Tuning a minibinder against a TetR family regulator

The target is a TetR family transcriptional regulator from Alphaproteobacteria.

Target sequence: MTEIATRAGASIGSLYQYYPTKELIAAEVHAEYLEELDQALAGLGTESLTPAAMSDALFDTLTAFLARYPAFPTLAARRDIETSRKLASRARLEESLEQSLASTRPRLPPAVMPGLAVMVLQQIKMVVALEASGREEDRHAIDHIRTMVRRYLVPD

Starting binder: SDDEALRRLRRRLEASDNPREMYAIAQRYLEERYEEIIRRGGDSPASRAEYKRIRPEAFDILAQVLFQ

A model of the two together, with the target as the first chain:
Amino acid sequence: MTEIATRAGASIGSLYQYYPTKELIAAEVHAEYLEELDQALAGLGTESLTPAAMSDALFDTLTAFLARYPAFPTLAARRDIETSRKLASRARLEESLEQSLASTRPRLPPAVMPGLAVMVLQQIKMVVALEASGREEDRHAIDHIRTMVRRYLVPD
Amino acid sequence: SDDEALRRLRRRLEASDNPREMYAIAQRYLEERYEEIIRRGGDSPASRAEYKRIRPEAFDILAQVLFQ
């Protein structure tokens, strides 16, 4: 029991010892979401995708994530989650995105790579913010963001 | 089914007005689901992946109820 709990999620036993505030719960749930998103984005780097397929996969992954976790946009907008936690999560997502973007075949031009992961992450954050609104016009803006990124990665 | 289990979790959370109790309910749900997964398939990569998929779903329902 104890060994298995440790391997699958050691926090099960330790969490029974805490009676957290709403703010601490929000921080924990936010971390769970970002771990899931980070793993999904990093997983794309193992697939040898073309640049076009990578762009489509990034946004399809995000769309599926938002559909699966309806509370995520609300939590991502909260200001009571500690800033250092948000900065660490951003750095991890940037690293995963950089590795995945660097993994495309054919490779993206070296001149495009500086700052690319940062730019893509900002587009992801904007999509999350637009989804939180629920407005039809904001859903159209999301479609435009996807198109703009795809065209940038696959210029014709 | 998994969908029925999540609907049952939601109902239990909605019956509570105490964040401490809600958090405990979600954690107990996860413990029970983990034990069921291990009983069914042992400690395997597939079992660990299934739990990793279930865990954020439970926390999302908690977040929906707690922060709505």
């Amino acid at each position: 029991m104890t060994e298995i709990a440790t391997r699958a999620g050691a926090s099960i036993g330790s969490l029974y010892q805490y009676y957290p505030t709403k703010e601490l719960i929000a921080a924990e749930v936010h971390a769970e979401y970002l771990e899931e998103l980070d793993q999904a984005l990093a997983g794309l780097g193992t697939e040898s995708l073309t640049p076009a397929a990578m762009s489509d996969a990034l946004f399809d992954t995000l769309t599926a994530f938002l559909a699966r976790y309806p509370a995520f946009p609300t939590l991502a907008a909260r200001r009571d989650i500690e800033t250092s936690r948000k900065l660490a999560s951003r750095a991890r997502l940037e690293e995963s995105l950089e590795q995945s973007l660097a993994s495309t075949r054919p490779r993206l031009p070296p001149a495009v790579m500086p700052g690319l992961a940062v730019m893509v992450l900002q587009q992801i954050k904007m999509v999350v913010a637009l989804e939180a609104s629920g407005r039809e016009e904001d859903r159209h803006a999301i479609d435009h963001i996807r198109t703009m990124v795809r065209r940038y990665l696959v210029p014709d | 089914s998994d969908d029925e289990a999540l609907r049952r979790l939601r109902r239990r959370l909605e019956a509570s007005d105490n964040p401490r109790e809600m958090y405990a309910i979600a954690q107990r749900y996860l413990e029970e689901r983990y034990e069921e997964i291990i009983r069914r398939g042992g400690d395997s990569p597939a079992s660990r992946a299934e739990y990793k998929r279930i865990r954020p779903e439970a926390f999302d329902i908690l977040a929906q109820v707690l922060f709505q």

Every structure and every change in binding described here comes from computation, and none has been measured.

1. A mutant has to be at least as good as the template, the best design so far, which for now is the starting binder. Does Y23→R clear that bar? Yes, it is predicted to surpass it. The tyrosine, in the binder's second helix, packs against the target's P20, I25 and E28 and hydrogen-bonds to E28. Arginine keeps the I25 contact and makes a salt bridge with E28, so the gain plausibly comes from answering an acid with a positive charge. This mutant becomes the template.

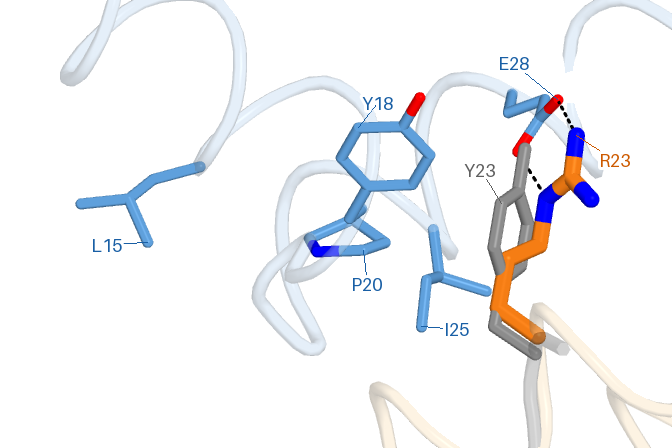
Y23→R beside the target's P20, I25 and E28, with the old side chain in gray, the new one in orange and target residues in blue. In every panel, a dashed line is a polar contact in that particular model; a bond that most other predictions lack is treated as absent in the text.

2. Do R23→Y, R53→K, E57→L and F59→A together leave binding intact? No, they are predicted to impair it. The pose shifts, and the salt bridges to the target's E28 and R68 disappear. The binder's K53 finds no steady partner, while A59 offers the target's V29 and E32 much less surface than phenylalanine does. Blame can't be divided here, though undoing the previous gain probably contributes.

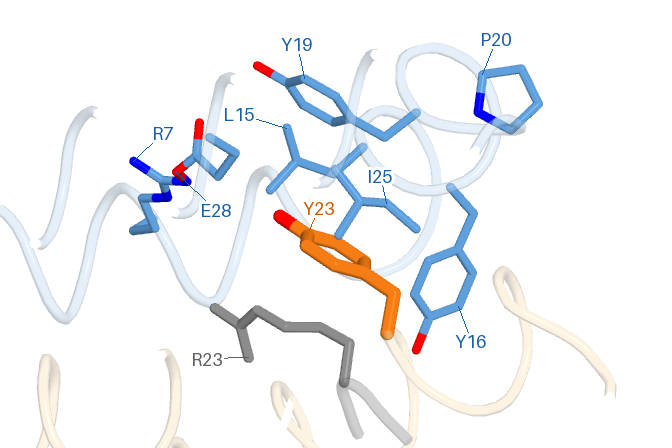
R23→Y near the target's Y19, P20, I25 and E28.

3. True or false: K52→R would boost affinity for the target. False; predicted affinity stays about level. The lysine, in the binder's third helix, hydrogen-bonds to the target's Q39. Arginine does too, and adds a salt bridge with the target's E36. Exposed charge pairs compete with water, which may be why this one earns so little. The template keeps its lysine.

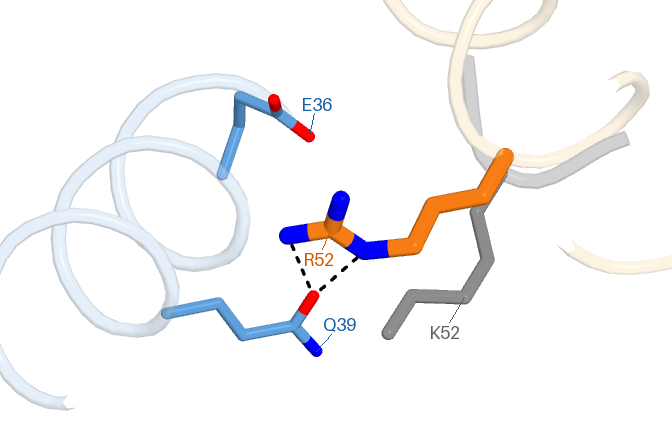
K52→R with the target's E36 and Q39.

4. Does P56→L meet the standard set by the template? Yes, and in the prediction it goes beyond it. Proline touches only the target's Y69, whereas leucine spreads across E32, Y33, E36 and Y69. Its branched, nonpolar side chain seems to fit well among those rings and the carbon stems of the glutamates. Removing a proline may also steady the binder's third helix. L56 joins R23 in the template.

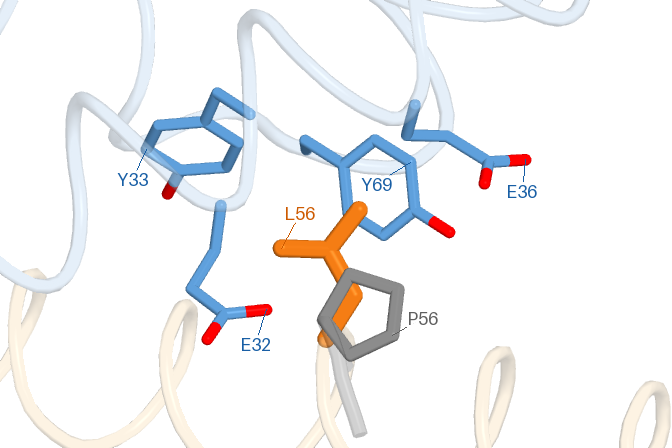
P56→L among the target's E32, Y33, E36 and Y69.

5. Does binding come through F59→N unharmed? No, modelled binding weakens. The phenylalanine lies against the target's V29 and E32. Asparagine still touches V29 and hydrogen-bonds to E32, but in this template the polar bond apparently fails to repay the loss of the ring. F59 stays.

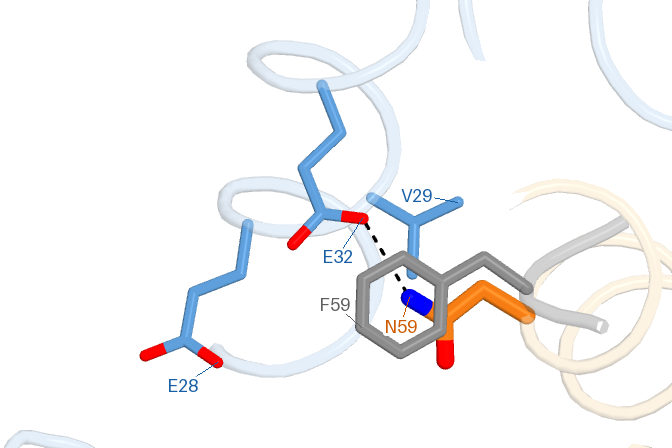
F59→N next to the target's E28, V29 and E32.

6. True or false: combining E57→Q, F59→L, L62→F and F67→L would raise affinity. False; predicted affinity drops steeply. The binder settles into a different pose, with F62 reaching the target's Y19 and L67 no longer touching the target's A26. The binder's R23 leaves the target's I25 and E28, breaking its salt bridge. Reshuffling the nonpolar side chains may have spoiled the fit, but no single mutation can be held responsible.

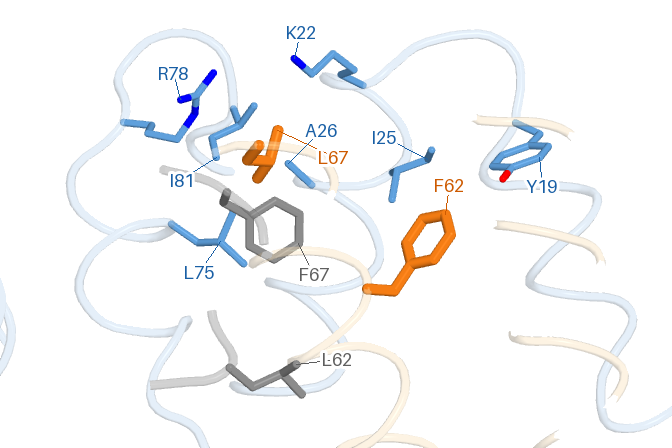
F67→L and L62→F with the target's Y19, K22, I25, A26, L75 and R78.

7. Is E57→Q alone at least as good as the template? Yes, the two are predicted to be about equal. The glutamate only grazes the target's R68 and Y69, and glutamine only grazes Y69. The charge seems to do little here, so this mutation is unlikely to explain the previous mutant's drop by itself. With nothing gained, E57 remains.

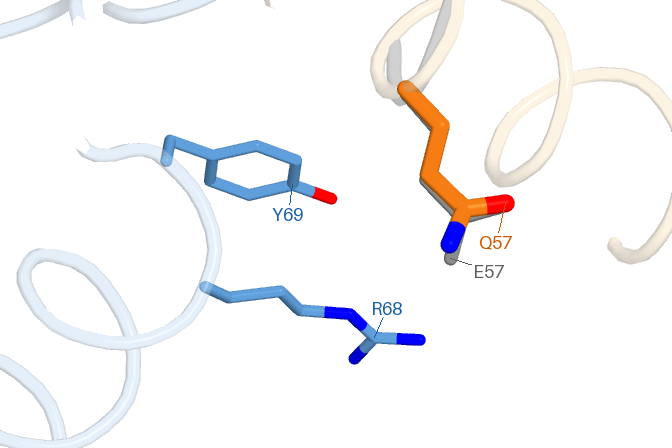
E57→Q near the target's R68 and Y69.

8. Is binding preserved with R20→G, S47→G, K52→R and A63→I? Yes, and it is predicted to improve. Alanine 63 touches only the target's L75, while isoleucine fills out a nonpolar patch formed by A26, V29, A71 and L75. The binder's R52 again pairs with the target's E36, G20 gives up most of the contact with the target's P20, and position 47 has no steady contact either way. I63 is the likeliest source of the gain, though it isn't tested alone. All four mutations enter the template.

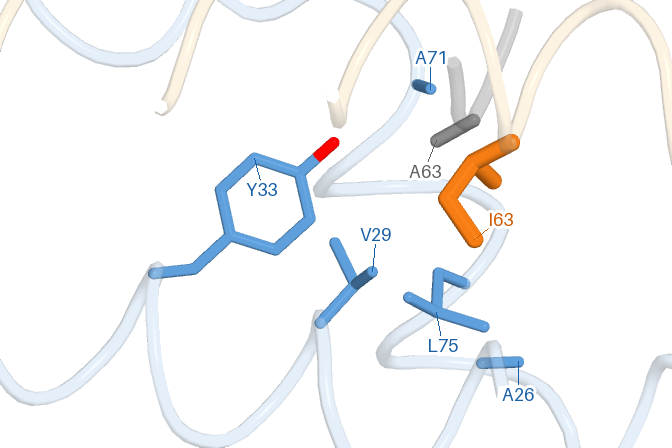
A63→I among the target's A26, V29, Y33, A71 and L75.

9. True or false: L56→F would tighten binding. False; computed affinity falls sharply. Phenylalanine touches the same target residues as leucine, E32, Y33, E36 and Y69, so the contacts alone don't explain the loss. One clue is that the binder's D60 changes how it meets the target's Y33. The site may want more bulk than proline yet lack room for a rigid ring. Leucine stays.

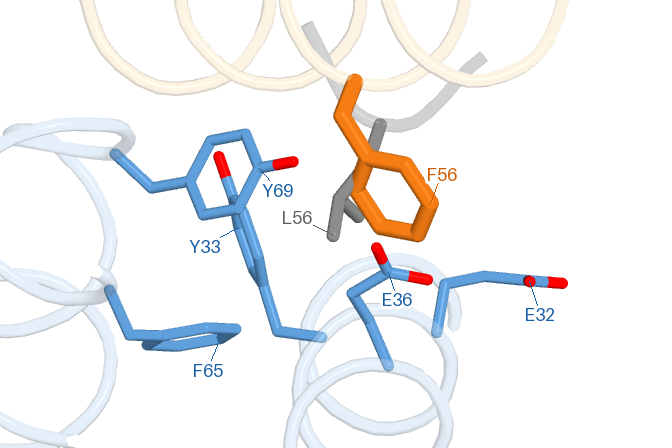
L56→F with the target's E32, Y33, E36, F65 and Y69.

10. Does a mutant carrying R52→Q, L56→P, I63→A and F67→I reach the template's level? No, it is predicted to fall far short. Q52 loses the bonds to the target's E36 and Q39, P56 lets go of the target's E32 and Y33, and A63 withdraws from the nonpolar patch. I67 trades the target's K22, A26 and R78 for A71 and T74. Contacts thin out all along the third helix, and the loss can't be pinned on one position.

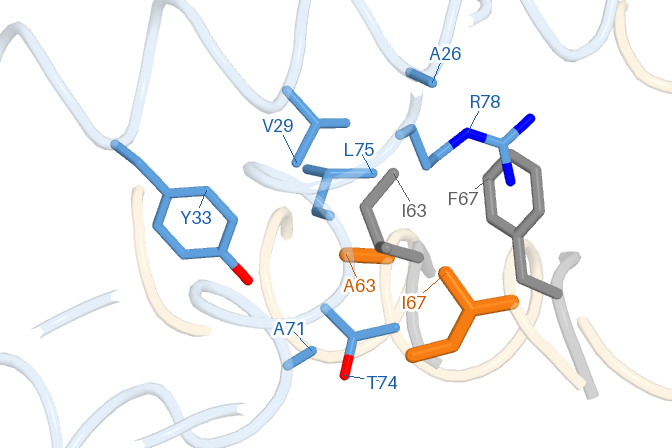
I63→A and F67→I near the target's A26, V29, Y33, A71, T74, L75 and R78.

11. Does R53→T leave binding intact? Yes, predicted binding is essentially untouched. Arginine and threonine both rest against the target's R68. Removing a positive charge next to another might seem helpful, but this position appears fairly indifferent to it. The template retains R53.

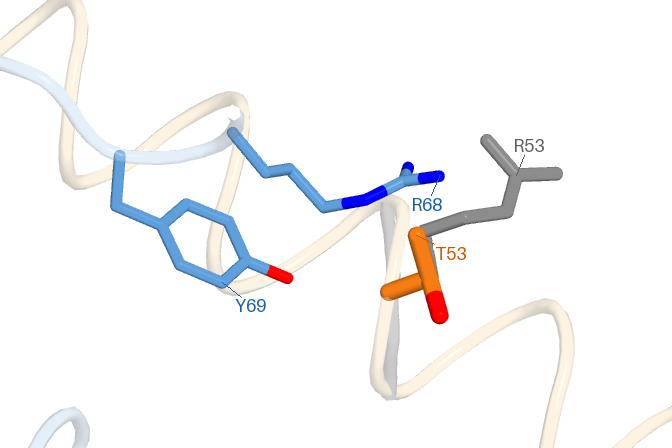
R53→T beside the target's R68 and Y69.

12. True or false: G20→A, E57→Q, D60→E and L62→K would strengthen binding. False; the prediction is far worse, and too uncertain about the binder's placement to show new contacts. In the template, positions 20, 57 and 62 only brush the target. D60, however, nestles against the target's Y33, Y69 and A71, hydrogen-bonding to Y33 and the backbone of A71. A longer glutamate could upset that geometry, but this mutant doesn't isolate the effect.

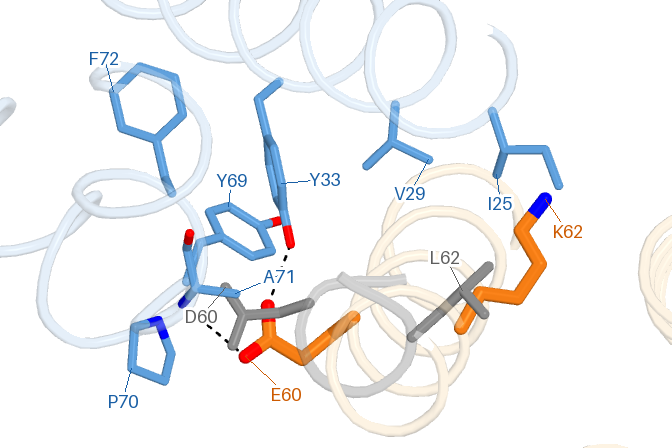
D60→E and L62→K with the target's I25, V29, Y33, Y69 and A71.

13. Can I63→Y match or beat the template? No, it lands far below it in the prediction. Tyrosine keeps the target's A26, A71 and L75, but loses V29 and extends toward R78. Meanwhile the binder's D60 stops packing against the target's A71, and its R23 comes off the target's I25. A long ring with a polar tip seems a poor fit for a patch that accommodates compact isoleucine, which stays.

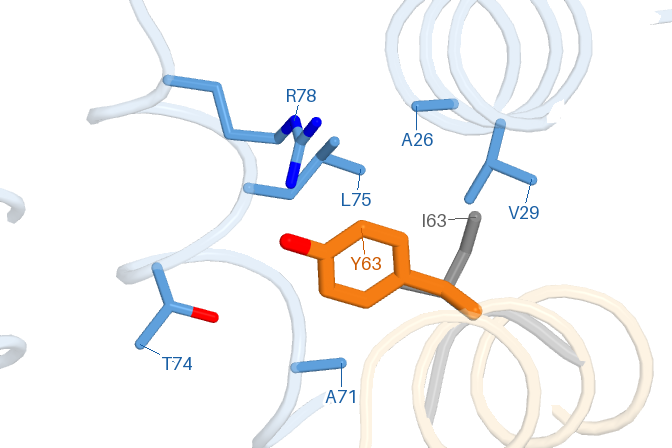
I63→Y, with the old binder laid onto the new pose, near the target's A26, V29, A71, L75 and R78.

14. Does binding hold up under R52→W, R53→Y, E57→K and L62→V? No, it is predicted to suffer. Tryptophan gives up arginine's bonds to the target's E36 and Q39, and the binder's F59 loses touch with the target's E32. Y53 still leans on the target's R68, K57 hydrogen-bonds to that residue's backbone, and V62 remains marginal. The lost polar contacts at position 52 are a reasonable suspect, though an unproven one.

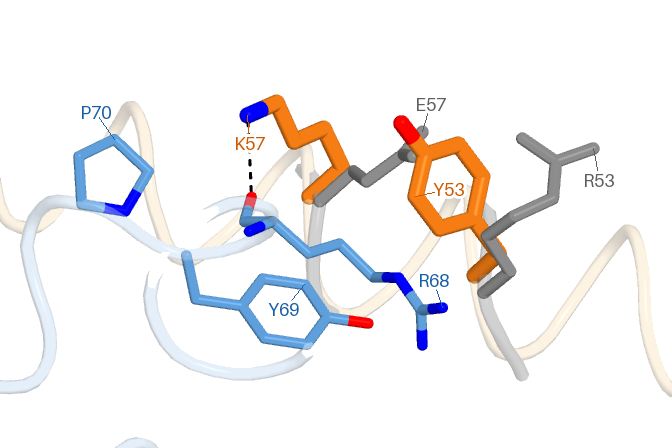
E57→K and R53→Y beside the target's R68, Y69 and P70.

15. True or false: F59→N would boost affinity in the current template. False; this time predicted affinity stays roughly level. As in mutant 5, asparagine touches the target's V29 and hydrogen-bonds to E32, so its own contacts don't explain the different result. The template has since gained I63, which also covers the target's V29 and may make the ring less necessary. F59 is kept, but its value seems to depend on its surroundings.

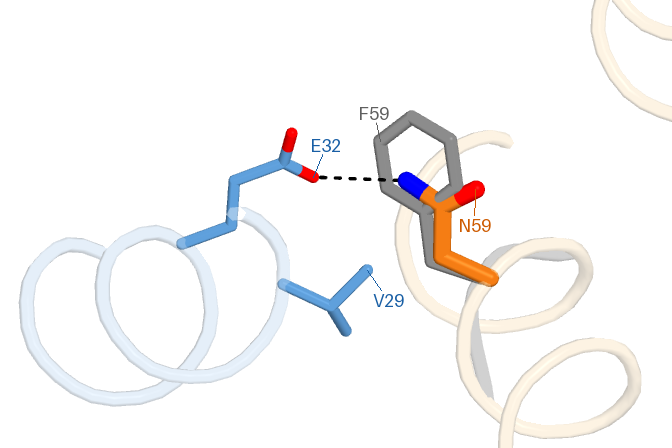
F59→N with the target's V29 and E32.

16. Does the combination of G20→R, R23→Y, L56→R and I63→A clear the template's bar? No, it is predicted to miss by a wide margin, and no reliable pose emerges. It removes the arginine that pairs with the target's E28 and the isoleucine on the nonpolar patch, and puts a charge where leucine lies against the target's Y33 and Y69. Losing these anchors together could well account for the result, but their shares are unknown.

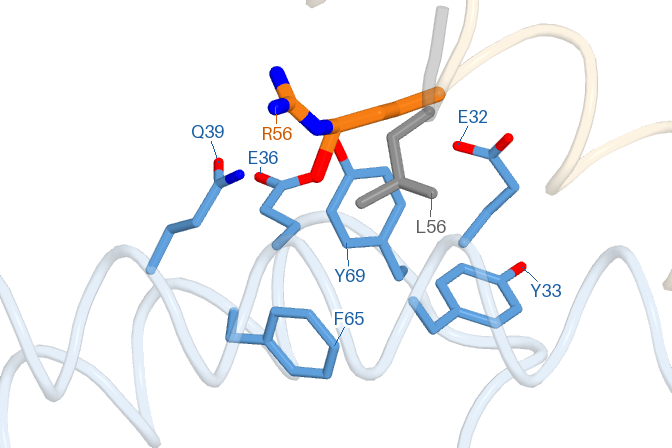
L56→R near the target's E32, Y33, E36 and Y69.

17. Does F67→D spare binding? No, it is predicted to damage it badly. The phenylalanine, at the end of the binder's third helix, packs against the target's K22, A26 and R78. Aspartate forms a salt bridge with R78 but gives up that packing. Although lysine and arginine are charged, their long stems also offer nonpolar surface, and covering it seems to matter more here than pairing a charge. F67 stays.

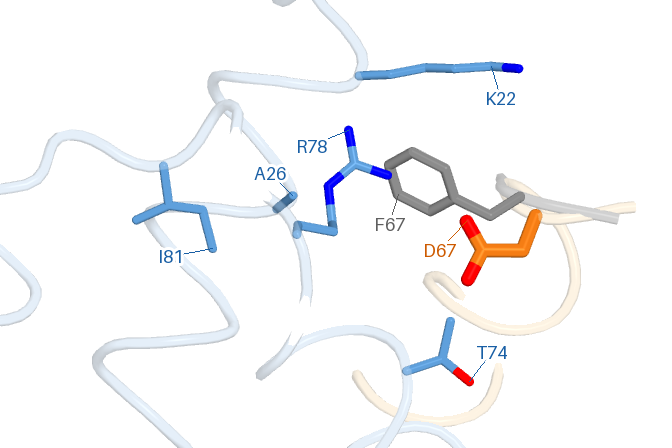
F67→D among the target's K22, A26, T74 and R78.

18. True or false: R55→F would increase affinity. False; modelled affinity plunges. Arginine forms a salt bridge with the target's E32, whereas phenylalanine meets the target's I4, A5, A8, A10 and I12, near the start of the chain. The binder's R23 also loses its bridge to the target's E28, and L56 loses the target's Y33. The new nonpolar contacts appear to come at the expense of the established interface, so R55 remains.

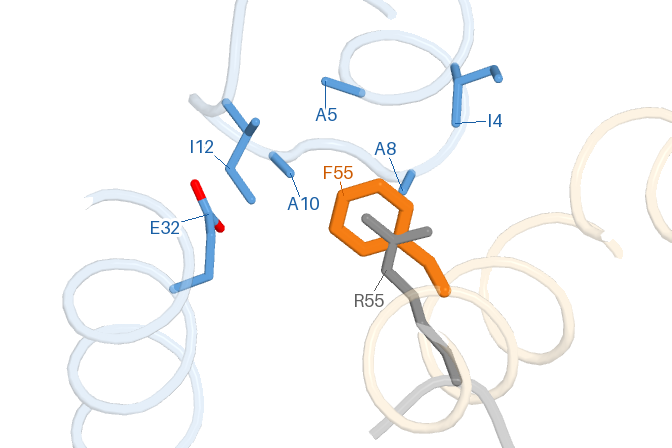
R55→F with the target's I4, A5, A8, A10, I12 and E32.

19. Is L62→K at least the template's equal? No, it is predicted to fall short. Leucine only skims the target's I25, and lysine actually packs against it, so the contacts don't account for the decline. There may be a cost to putting a charge beside a nonpolar residue, or leucine may help support the binder's own fold. The template keeps L62.

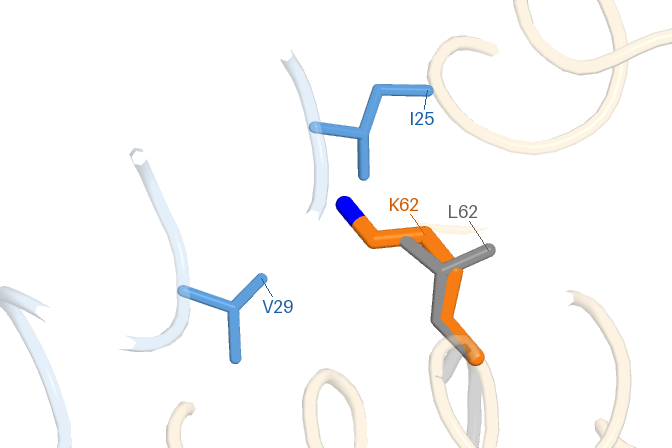
L62→K near the target's I25 and V29.

The best design overall is mutant 8, which carries R20→G, Y23→R, S47→G, K52→R, P56→L and A63→I. It is predicted to bind far better than the starting binder, and its interface is modelled with confidence.

Final binder: SDDEALRRLRRRLEASDNPGEMRAIAQRYLEERYEEIIRRGGDSPAGRAEYRRIRLEAFDILIQVLFQ

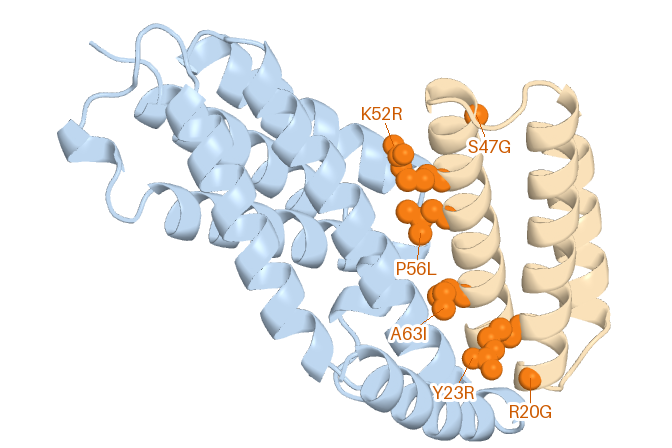
The final complex, with the target in pale blue, the binder in pale orange and side chains that differ from the start as orange spheres.

So what does this target want? The predictions favor a binder helix that presents well-fitted nonpolar side chains: leucine at 56 against the target's Y33 and Y69, isoleucine at 63 on the target's A26, V29, A71 and L75, and phenylalanine at 67 against the target's K22, A26 and R78. The binder's L66 adds packing on the target's K22 and I25, while F59 covers the target's V29 but can give way to asparagine in the final design. Among them sits the binder's D60, hydrogen-bonded to the target's Y33 and A71 and probably worth preserving, although it is never changed alone.

Around this core, the predictions favor positive charges facing the target's glutamates, with binder R23 paired to E28 and binder R55 to E32. Either lysine or arginine serves at 52, and positions 53 and 57 tolerate threonine and glutamine respectively. They argue against aromatic rings at 55, 56 and 63, lysine at 62, and trading the ring at 67 for an acid.